The starting design is a 64-residue helical minibinder against the urease accessory protein UreE from Pseudomonadota. It lays its first two helices across a patch of strands and loops on the target. All structures and binding effects described here are computed, so experiments could tell a different story.

Target sequence: MDEFTQIVGDADKVGGVSDTLFLEYAKREKTRLKAVLDSGESIGIKLPRGTVVRGGDHLWSESGRVILVSAAEEPVSTAYSDNPELLARIAYHLGNRHVWVQVGPAWVRYLTDHVLDDMVWGLGCEPVNENAPFEPEGGAYHVHSHEH

Starting binder sequence: QEWERKLELYRLYQRLKRLLRAQGADPDSIREVRRILQRAMRNDQIDEAIAIFRRRIAEAERQQ

This is the structural model for those sequences.
């Protein structure tokens, strides 16, 4: 089973991208997992601790292969609003519950959950249930981690 | 931008819902409009739903 061990940039794509991996966010946050490529091939992922894979990232294996990771569509709820104060309040209350939150222009997104949907509706916005790629905000302190 | 079209659809949904309520529409009519929105969002049929809601808004406004 081929193992993919690094996120790589454009300079490392010699020979091109050989396959695609569709993953939901919960799996892209893991650093060790088995996965199945779009072709049906089973592979291993072993990334450095603390790595989060985003849609559009490329992974490299010791066999010299490069694959594209795409964010799979998954069940999400989106609060659309032209009121930035309301969106900020929604994002605040979701974050206070330690919910993964994606912030976009005029919208806030989270994984569909009926309790969270009821909370968001009570704050003044009727959430929409849809299937979409999910790329929640990283922890603000993650980039300030102490590397001593 | 895809999110811009989804936001436009959501605005039309809210406007149609307000018009129907002001005209005394029953809850089944409101649930139908919500179902159209949800299906469009789940199936990426945004432009089709925009067209539907614009037509229904125009019809509702003509009855005022």
């Amino acid at each position: 089973m081929d193992e993919f061990t690094q996120i790589v940039g454009d300079a490392d794509k010699v020979g091109g991208v050989s396959d695609t991996l569709f993953l939901e966010y919960a799996k892209r946050e893991k650093t060790r997992l088995k996965a199945v490529l779009d072709s049906g091939e089973s592979i291993g992922i072993k990334l450095p601790r603390g790595t989060v894979v985003r849609g559009g990232d490329h992974l490299w294996s010791e066999s010299g292969r490069v694959i594209l990771v795409s964010a799979a569509e998954e069940p999400v709820s989106t609060a659309y609003s032209d009121n930035p104060e309301l969106l900020a309040r929604i994002a605040y209350h979701l974050g206070n519950r330690h919910v993964w939150v994606q912030v976009g222009p005029a919208w806030v997104r989270y994984l569909t959950d009926h309790v969270l949907d009821d909370m968001v509706w009570g704050l003044g916005c009727e959430p929409v249930n849809e299937n979409a790629p999910f790329e929640p905000e990283g922890g603000a302190y993650h980039v300030h981690s102490h590397e001593h | 931008q895809e999110w811009e079209r989804k936001l436009e659809l959501y605005r039309l949904y809210q406007r149609l819902k307000r018009l129907l309520r002001a005209q005394g529409a029953d809850p089944d009519s409101i649930r139908e409009v919500r179902r159209i929105l949800q299906r469009a969002m789940r199936n990426d049929q945004i432009d089709e739903a925009i067209a539907i809601f614009r037509r229904r808004i125009a019809e509702a406004e003509r009855q005022q």

Along binder helix 1, Trp3 rests against the target's Pro105 and Trp107, while Lys6, Leu7 and Tyr10 gather around the target's Tyr80. Lys6 also forms a salt bridge with target Glu130, close to the like charge of target Arg109. Tyr10 reaches target Val128, and binder Arg11 pairs with target Asp82.

The target's Glu126, in a loop, forms salt bridges with binder Lys17 and Arg34 and a hydrogen bond with binder Tyr13, and its backbone bonds to Tyr10. From binder helix 2, Gln38 hydrogen-bonds to the backbone of target Asn129, and Met41 lies against target Val128.

Each round edits the best design so far, called the parent, and is judged against it.

## Round 1: K6Y/Q14S

The edits K6Y/Q14S, both in helix 1, greatly reduce predicted binding. In the parent, Lys6 lies on target Tyr80 and pairs with target Glu130, whereas Gln14 only grazes target Glu126. The variant cannot be placed reliably on the target, so there are no new contacts to read. Trading a salt bridge for a bulky neutral ring is a plausible cause, but the two edits cannot be separated.

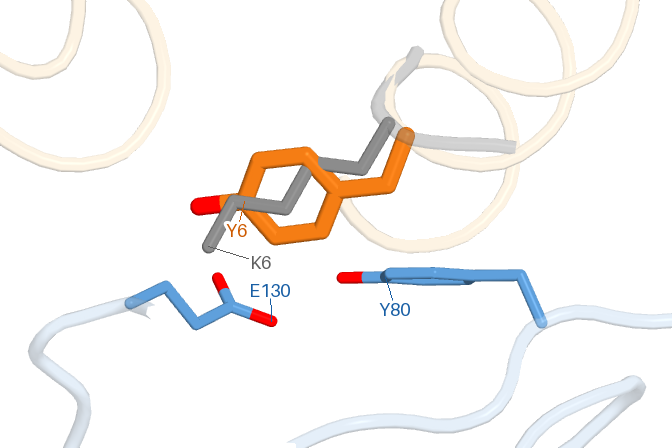
K6Y near target Tyr80 and Glu130, with the variant laid onto the parent's pose, the old side chain in gray, the new one in orange and target residues in blue. Throughout, dashed lines are the polar contacts of just the one model drawn; only those that persist from model to model count as bonds in the text.

## Round 2: W3V/R42N

With W3V/R42N, the design is expected to be a weaker binder. The broad ring of Trp3 covers target Pro105 and Trp107, which the short valine hardly reaches. In helix 2, Asn42 makes closer contact than the arginine did, meeting target Glu130 and bonding to the backbone of target Asn131. Binder Met41 gains contact with target Tyr80, but binder Gln38 loses its hydrogen bond. The losses seem to outweigh the gains.

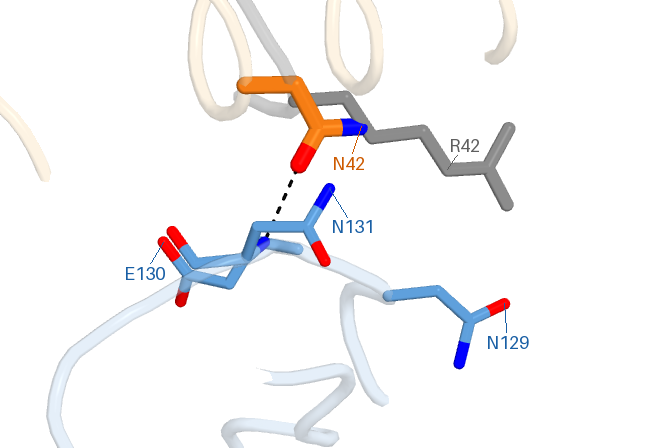
R42N beside target Asn129, Glu130 and Asn131.

## Round 3: Y13K/Q14D

Predicted binding is unchanged by Y13K/Q14D in helix 1. Tyr13 touches and hydrogen-bonds to target Glu126, and Lys13 substitutes a salt bridge. Asp14, meanwhile, puts a negative charge near that same glutamate. Attraction and repulsion may cancel, or both changes may matter little. The starting design remains the parent.

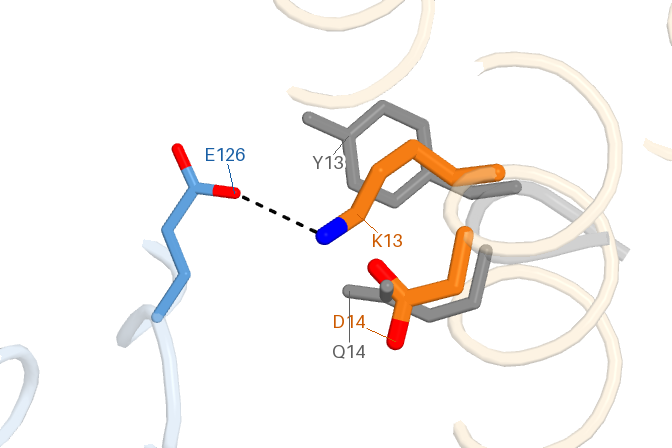
Y13K and Q14D next to target Glu126.

## Round 4: R34D

The single edit R34D, in helix 2, sharply reduces predicted binding. Arg34 forms a salt bridge with target Glu126, and with aspartate in its place no dependable binding arrangement emerges. The likely reason is that a long, positive partner for the glutamate has become a short, negative side chain that would repel it.

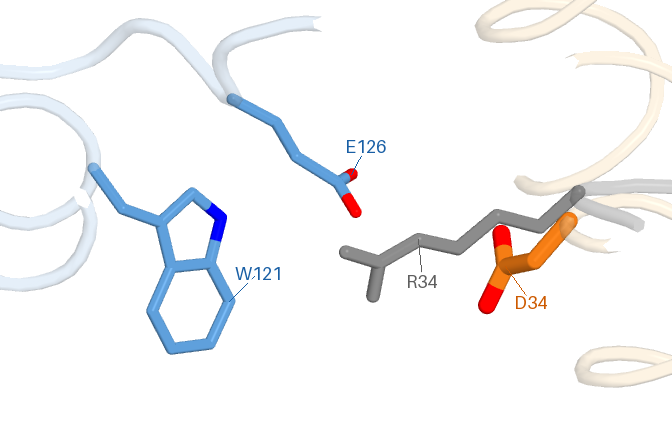
R34D with target Trp121 and Glu126.

## Round 5: Y10H

Y10H, in helix 1, improves predicted binding. Histidine keeps the tyrosine's contact with target Tyr80 and its hydrogen bond to the backbone of target Glu126, but gives up target Val128. Binder Leu37 now meets that valine, while binder Trp3 adds target Ala106 and binder Leu7 adds target Ser81. A smaller ring that can still hydrogen-bond may let both helices settle closer. This variant becomes the parent.

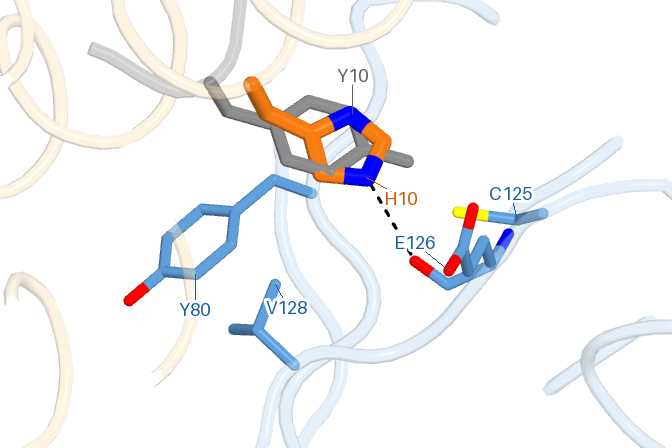
Y10H among target Tyr80, Cys125, Glu126 and Val128.

## Round 6: K6Y/Q38H

Combining K6Y/Q38H gives what is expected to be a much weaker binder. In the parent, Lys6 engages target Tyr80 and Glu130, and Gln38 sits against target Val128 and Asn129. The variant docks differently: Tyr6 has no lasting contact, and His38 lies against target Phe22 and Ala72, outside the original patch. Both designs carrying K6Y have fared badly, which casts suspicion on it, though each has a second edit.

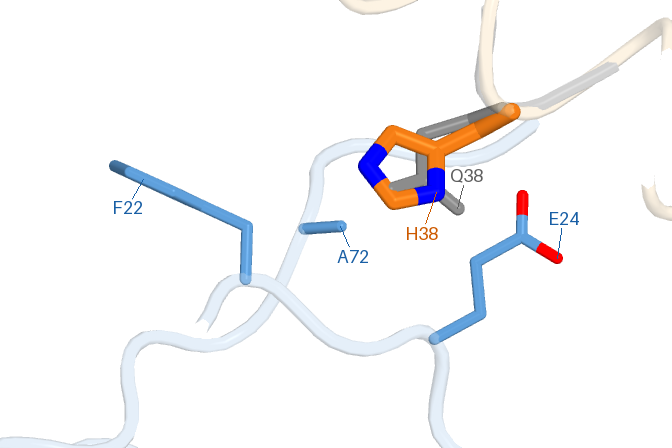
Q38H near target Phe22, Glu24 and Ala72, with the parent laid onto the new pose.

## Round 7: R11L/R39E

R11L/R39E leaves predicted binding about where it was. In helix 1, Leu11 still touches target Asp82 but cannot form the arginine's salt bridge, and binder Leu7 gains target Ala106. Position 39, in helix 2, makes no persistent contact as either residue. The salt bridge appears dispensable, as ion pairs exposed to water often are. Neither edit is kept from this round.

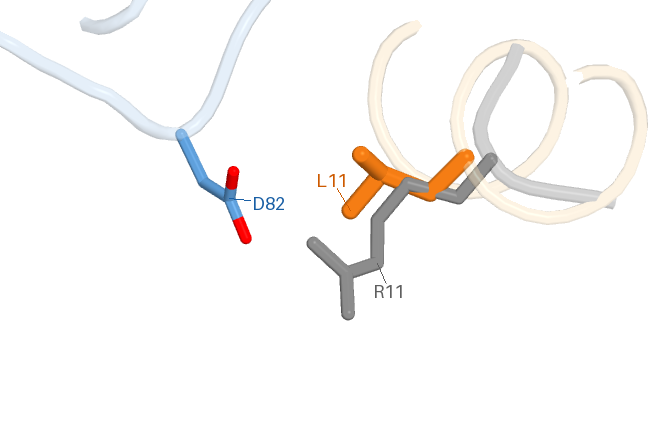
R11L beside target Asp82.

## Round 8: L37N/R62A

After L37N/R62A, predicted binding is reduced. Leu37 in helix 2 presses against target Val128, while the polar asparagine only brushes it. Binder His10 also loses its bond to the backbone of target Glu126. Position 62, in helix 3, has no steady contact before or after, so lost hydrophobic contact at position 37 is the likelier explanation, though this pair alone cannot establish it.

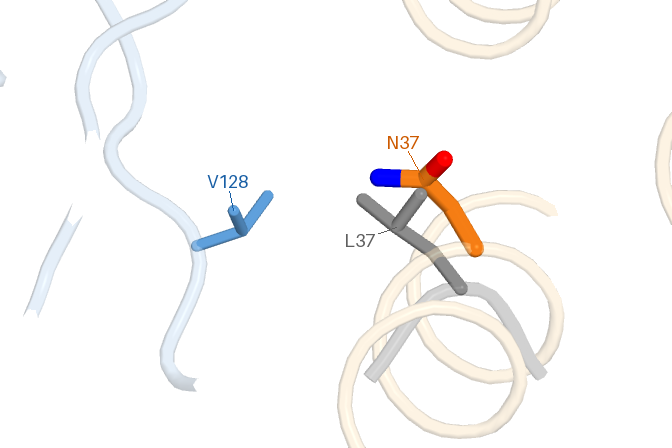
L37N facing target Val128.

## Round 9: L37Q

L37Q on its own is expected to make a far weaker binder. Like asparagine, glutamine scarcely engages target Val128. The effects spread through the binder: His10 and Gln38 lose their hydrogen bonds to the target backbone, and Met41 leaves target Tyr80. Both amides tried at position 37 fit the idea that a nonpolar side chain on the valine helps hold neighbouring contacts in place.

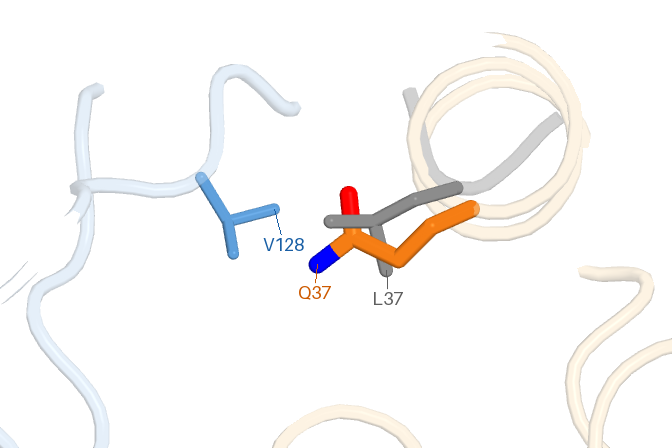
L37Q facing target Val128.

## Round 10: R42Q

The helix 2 edit R42Q reduces predicted binding. Arg42 only skims target Asn129 and Asn131, and Gln42 is similarly marginal beside target Asn129 and Glu130, so the contacts do not explain the result. Removing a positive charge near an acidic stretch of the target is one possibility.

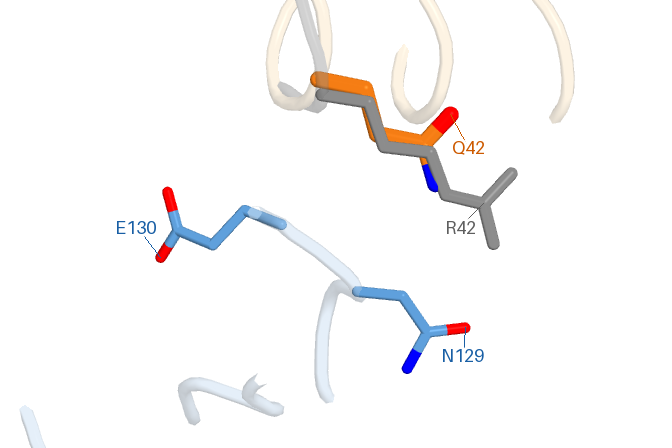
R42Q near target Asn129 and Glu130.

## Round 11: W3V/L7F

Predicted binding falls steeply with W3V/L7F. In the parent, these helix 1 neighbours cover adjoining surfaces, Trp3 on target Pro105, Ala106 and Trp107, and Leu7 on target Tyr80 and Ser81. The variant has no trustworthy placement. Valine may leave a gap while phenylalanine crowds the surface beside it. Both designs containing W3V have lost ground, but neither isolates that edit.

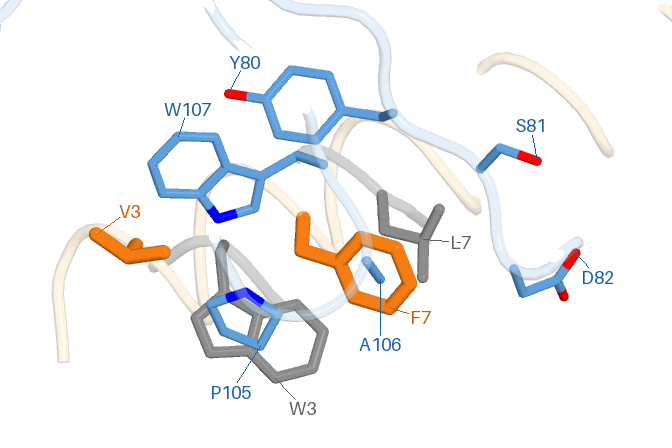
W3V and L7F with target Tyr80, Ser81, Asp82, Pro105, Ala106 and Trp107.

## Round 12: Q38S

A weaker binder is expected from Q38S. Gln38 extends from helix 2 to lie on target Val128 and Asn129 and to bond with the latter's backbone. Serine only just reaches Asn129, and binder Leu37 slips off Val128. Serine can form hydrogen bonds too, but it is probably too short to span this gap.

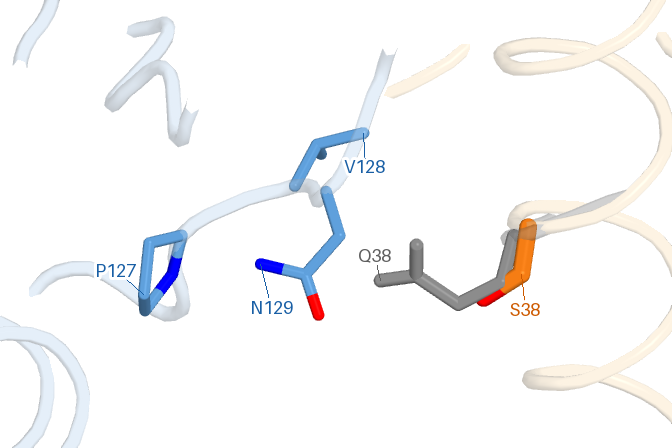
Q38S alongside target Pro127, Val128 and Asn129.

## Round 13: Q38R/R42E

Q38R/R42E brings a large reduction in predicted binding. Neither new side chain holds a contact with the target, so the bond from Gln38 to the backbone of target Asn129 is gone. Binder Leu37 and Met41 also lose target Val128 and Tyr80, respectively, suggesting that helix 2 loosens. Arginine may fit poorly where glutamine sat, and Glu42 may be repelled by target Glu130, but their separate shares are unknown.

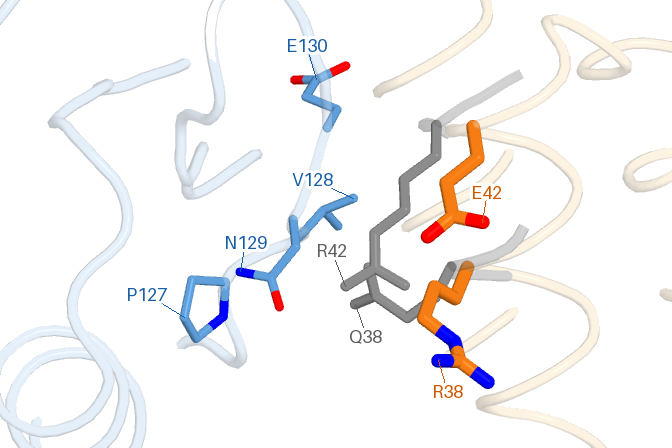
Q38R and R42E with target Pro127, Val128, Asn129 and Glu130.

## Round 14: R11L

With R11L alone, predicted binding is essentially unchanged. As in round 7, leucine stays against target Asp82 without the salt bridge, and binder Leu7 picks up target Ala106. Binder His10 loses its bond to the backbone of target Glu126 at no evident net cost. Position 11 apparently does not need a charge, and the parent stays as it is.

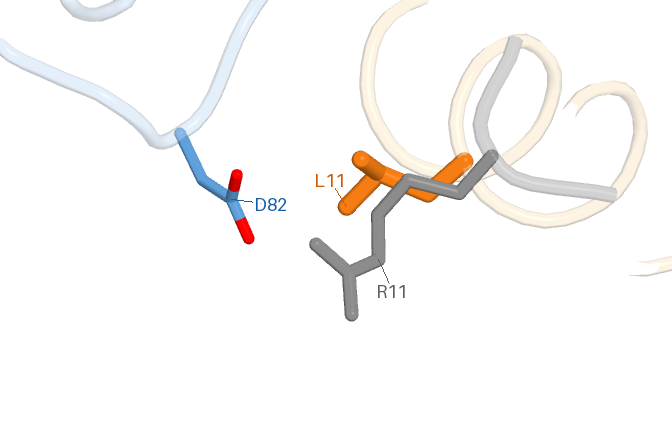
R11L next to target Asp82.

## Round 15: R62A

R62A makes no appreciable difference to predicted binding. Neither arginine nor alanine at this helix 3 position keeps contact with the target, and the edit is not retained. The result does help in reading round 8: since R62A is neutral alone, L37N probably caused that decline.

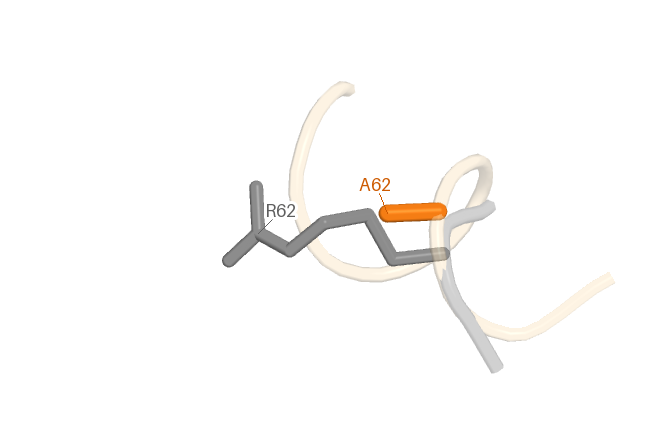
R62A, with no target residue near enough to be drawn.

## Round 16: R11L/M41F

The pair R11L/M41F is expected to give a much stronger binder. Leu11 again touches target Asp82 without a salt bridge. In helix 2, Met41 lies on target Tyr80 and Val128, and Phe41 keeps both while extending to target Glu130. A broad, rigid aromatic ring plausibly covers these strand residues better than flexible methionine does.

Because R11L alone is neutral on the same parent, the gain points to M41F, although some cooperation between the two remains possible. Both edits join Y10H in the new parent.

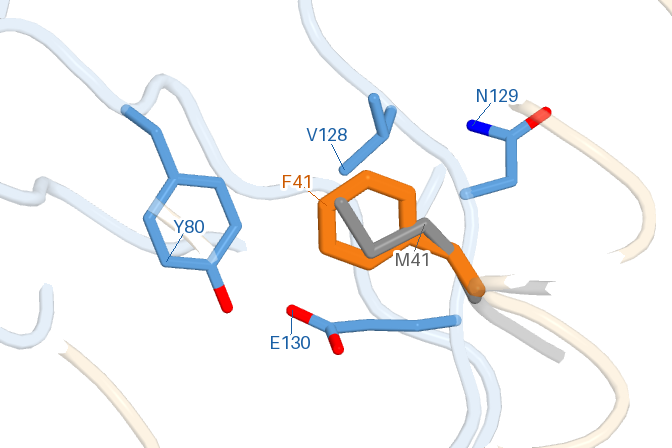
M41F against target Tyr80, Val128, Asn129 and Glu130.

## Round 17: K6L/R34K

K6L/R34K strongly reduces predicted binding. In the parent, Lys6 lies on target Tyr80 and pairs with target Glu130, while Arg34 rests on target Trp121 and pairs with target Glu126. No reliable complex is obtained for the variant. Leucine removes the charge at position 6, and lysine keeps the charge at 34 but lacks arginine's reach and flat guanidinium group. Either change, or both, could be responsible.

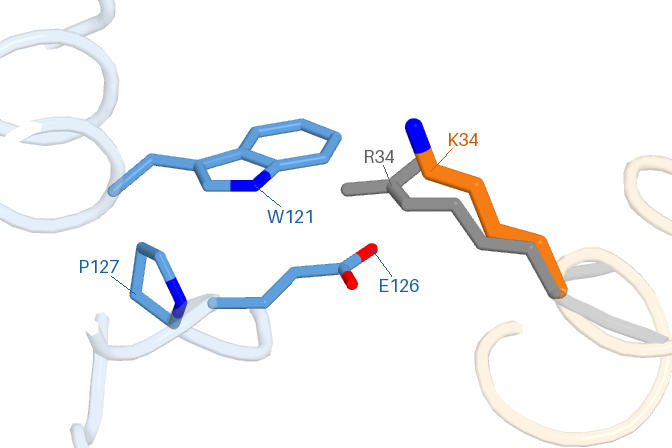
R34K near target Trp121, Glu126 and Pro127, with the variant laid onto the parent's pose.

## Round 18: L9I

Predicted binding is reduced by L9I in helix 1. Neither side chain has a stable contact with the target, yet binder His10 and Gln38 lose their bonds to the target backbone and binder Leu37 loses target Val128. The effect seems indirect. Isoleucine branches close to the backbone and suits helices less well than leucine, so it may shift how the binder's helices sit together. The edit is dropped.

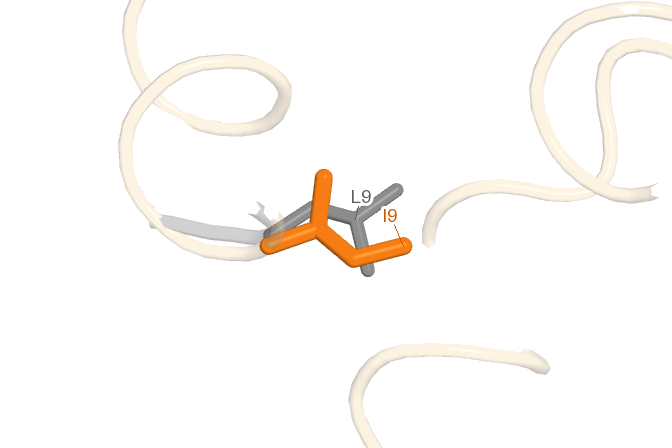
L9I, with no target residue close enough to appear.

## The final design

The best design is the one from round 16, carrying Y10H/R11L/M41F. It is expected to be a much stronger binder than the starting design, and its interface is predicted with confidence.

Final binder sequence: QEWERKLELHLLYQRLKRLLRAQGADPDSIREVRRILQRAFRNDQIDEAIAIFRRRIAEAERQQ

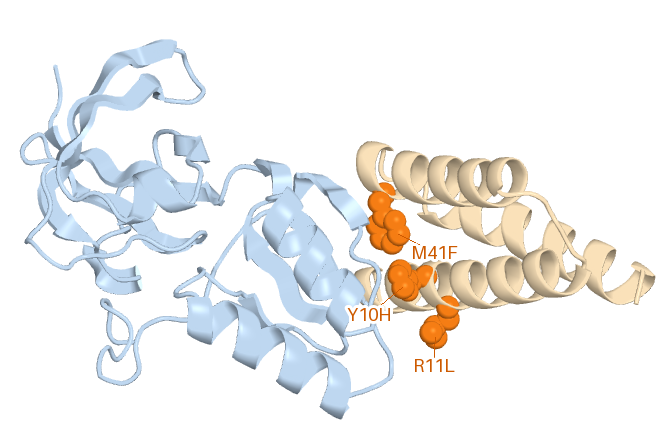
The whole final complex, with the target in pale blue, the binder in pale orange and the side chains changed by Y10H/R11L/M41F as orange spheres.

## What this target wants from a binder

The predictions favor nonpolar cover over the target's Tyr80 and Val128, supplied by binder Leu7, Leu37 and an aromatic Phe41. At binder position 10 they prefer histidine to tyrosine; in the final design this compact ring lies on target Tyr80 and bonds to the backbones of target Tyr80 and Glu126. Binder position 38 does best with glutamine, long enough to reach the backbone of target Asn129. A large ring at binder position 3, over target Pro105 to Trp107, also appears useful, though the evidence comes from paired edits.

Around that centre, the predictions favor positive side chains facing the target's glutamates: binder Arg34 for Glu126 and, again judging from paired edits, binder Lys6 for Glu130. Binder Lys17 also pairs with Glu126 but is never varied, and binder Arg42 is preferred to glutamine despite its slight contact. Binder positions 11, 39 and 62 tolerate the changes tried, as do 13 and 14 when edited together as Y13K/Q14D.

The binder changes to avoid, on these predictions, are an acidic residue at 34, a polar amide at 37 and a short side chain at 38, and probably the loss of Lys6 or Trp3. Even a conservative swap at binder Leu9, which has no steady contact with the target, can reduce predicted binding.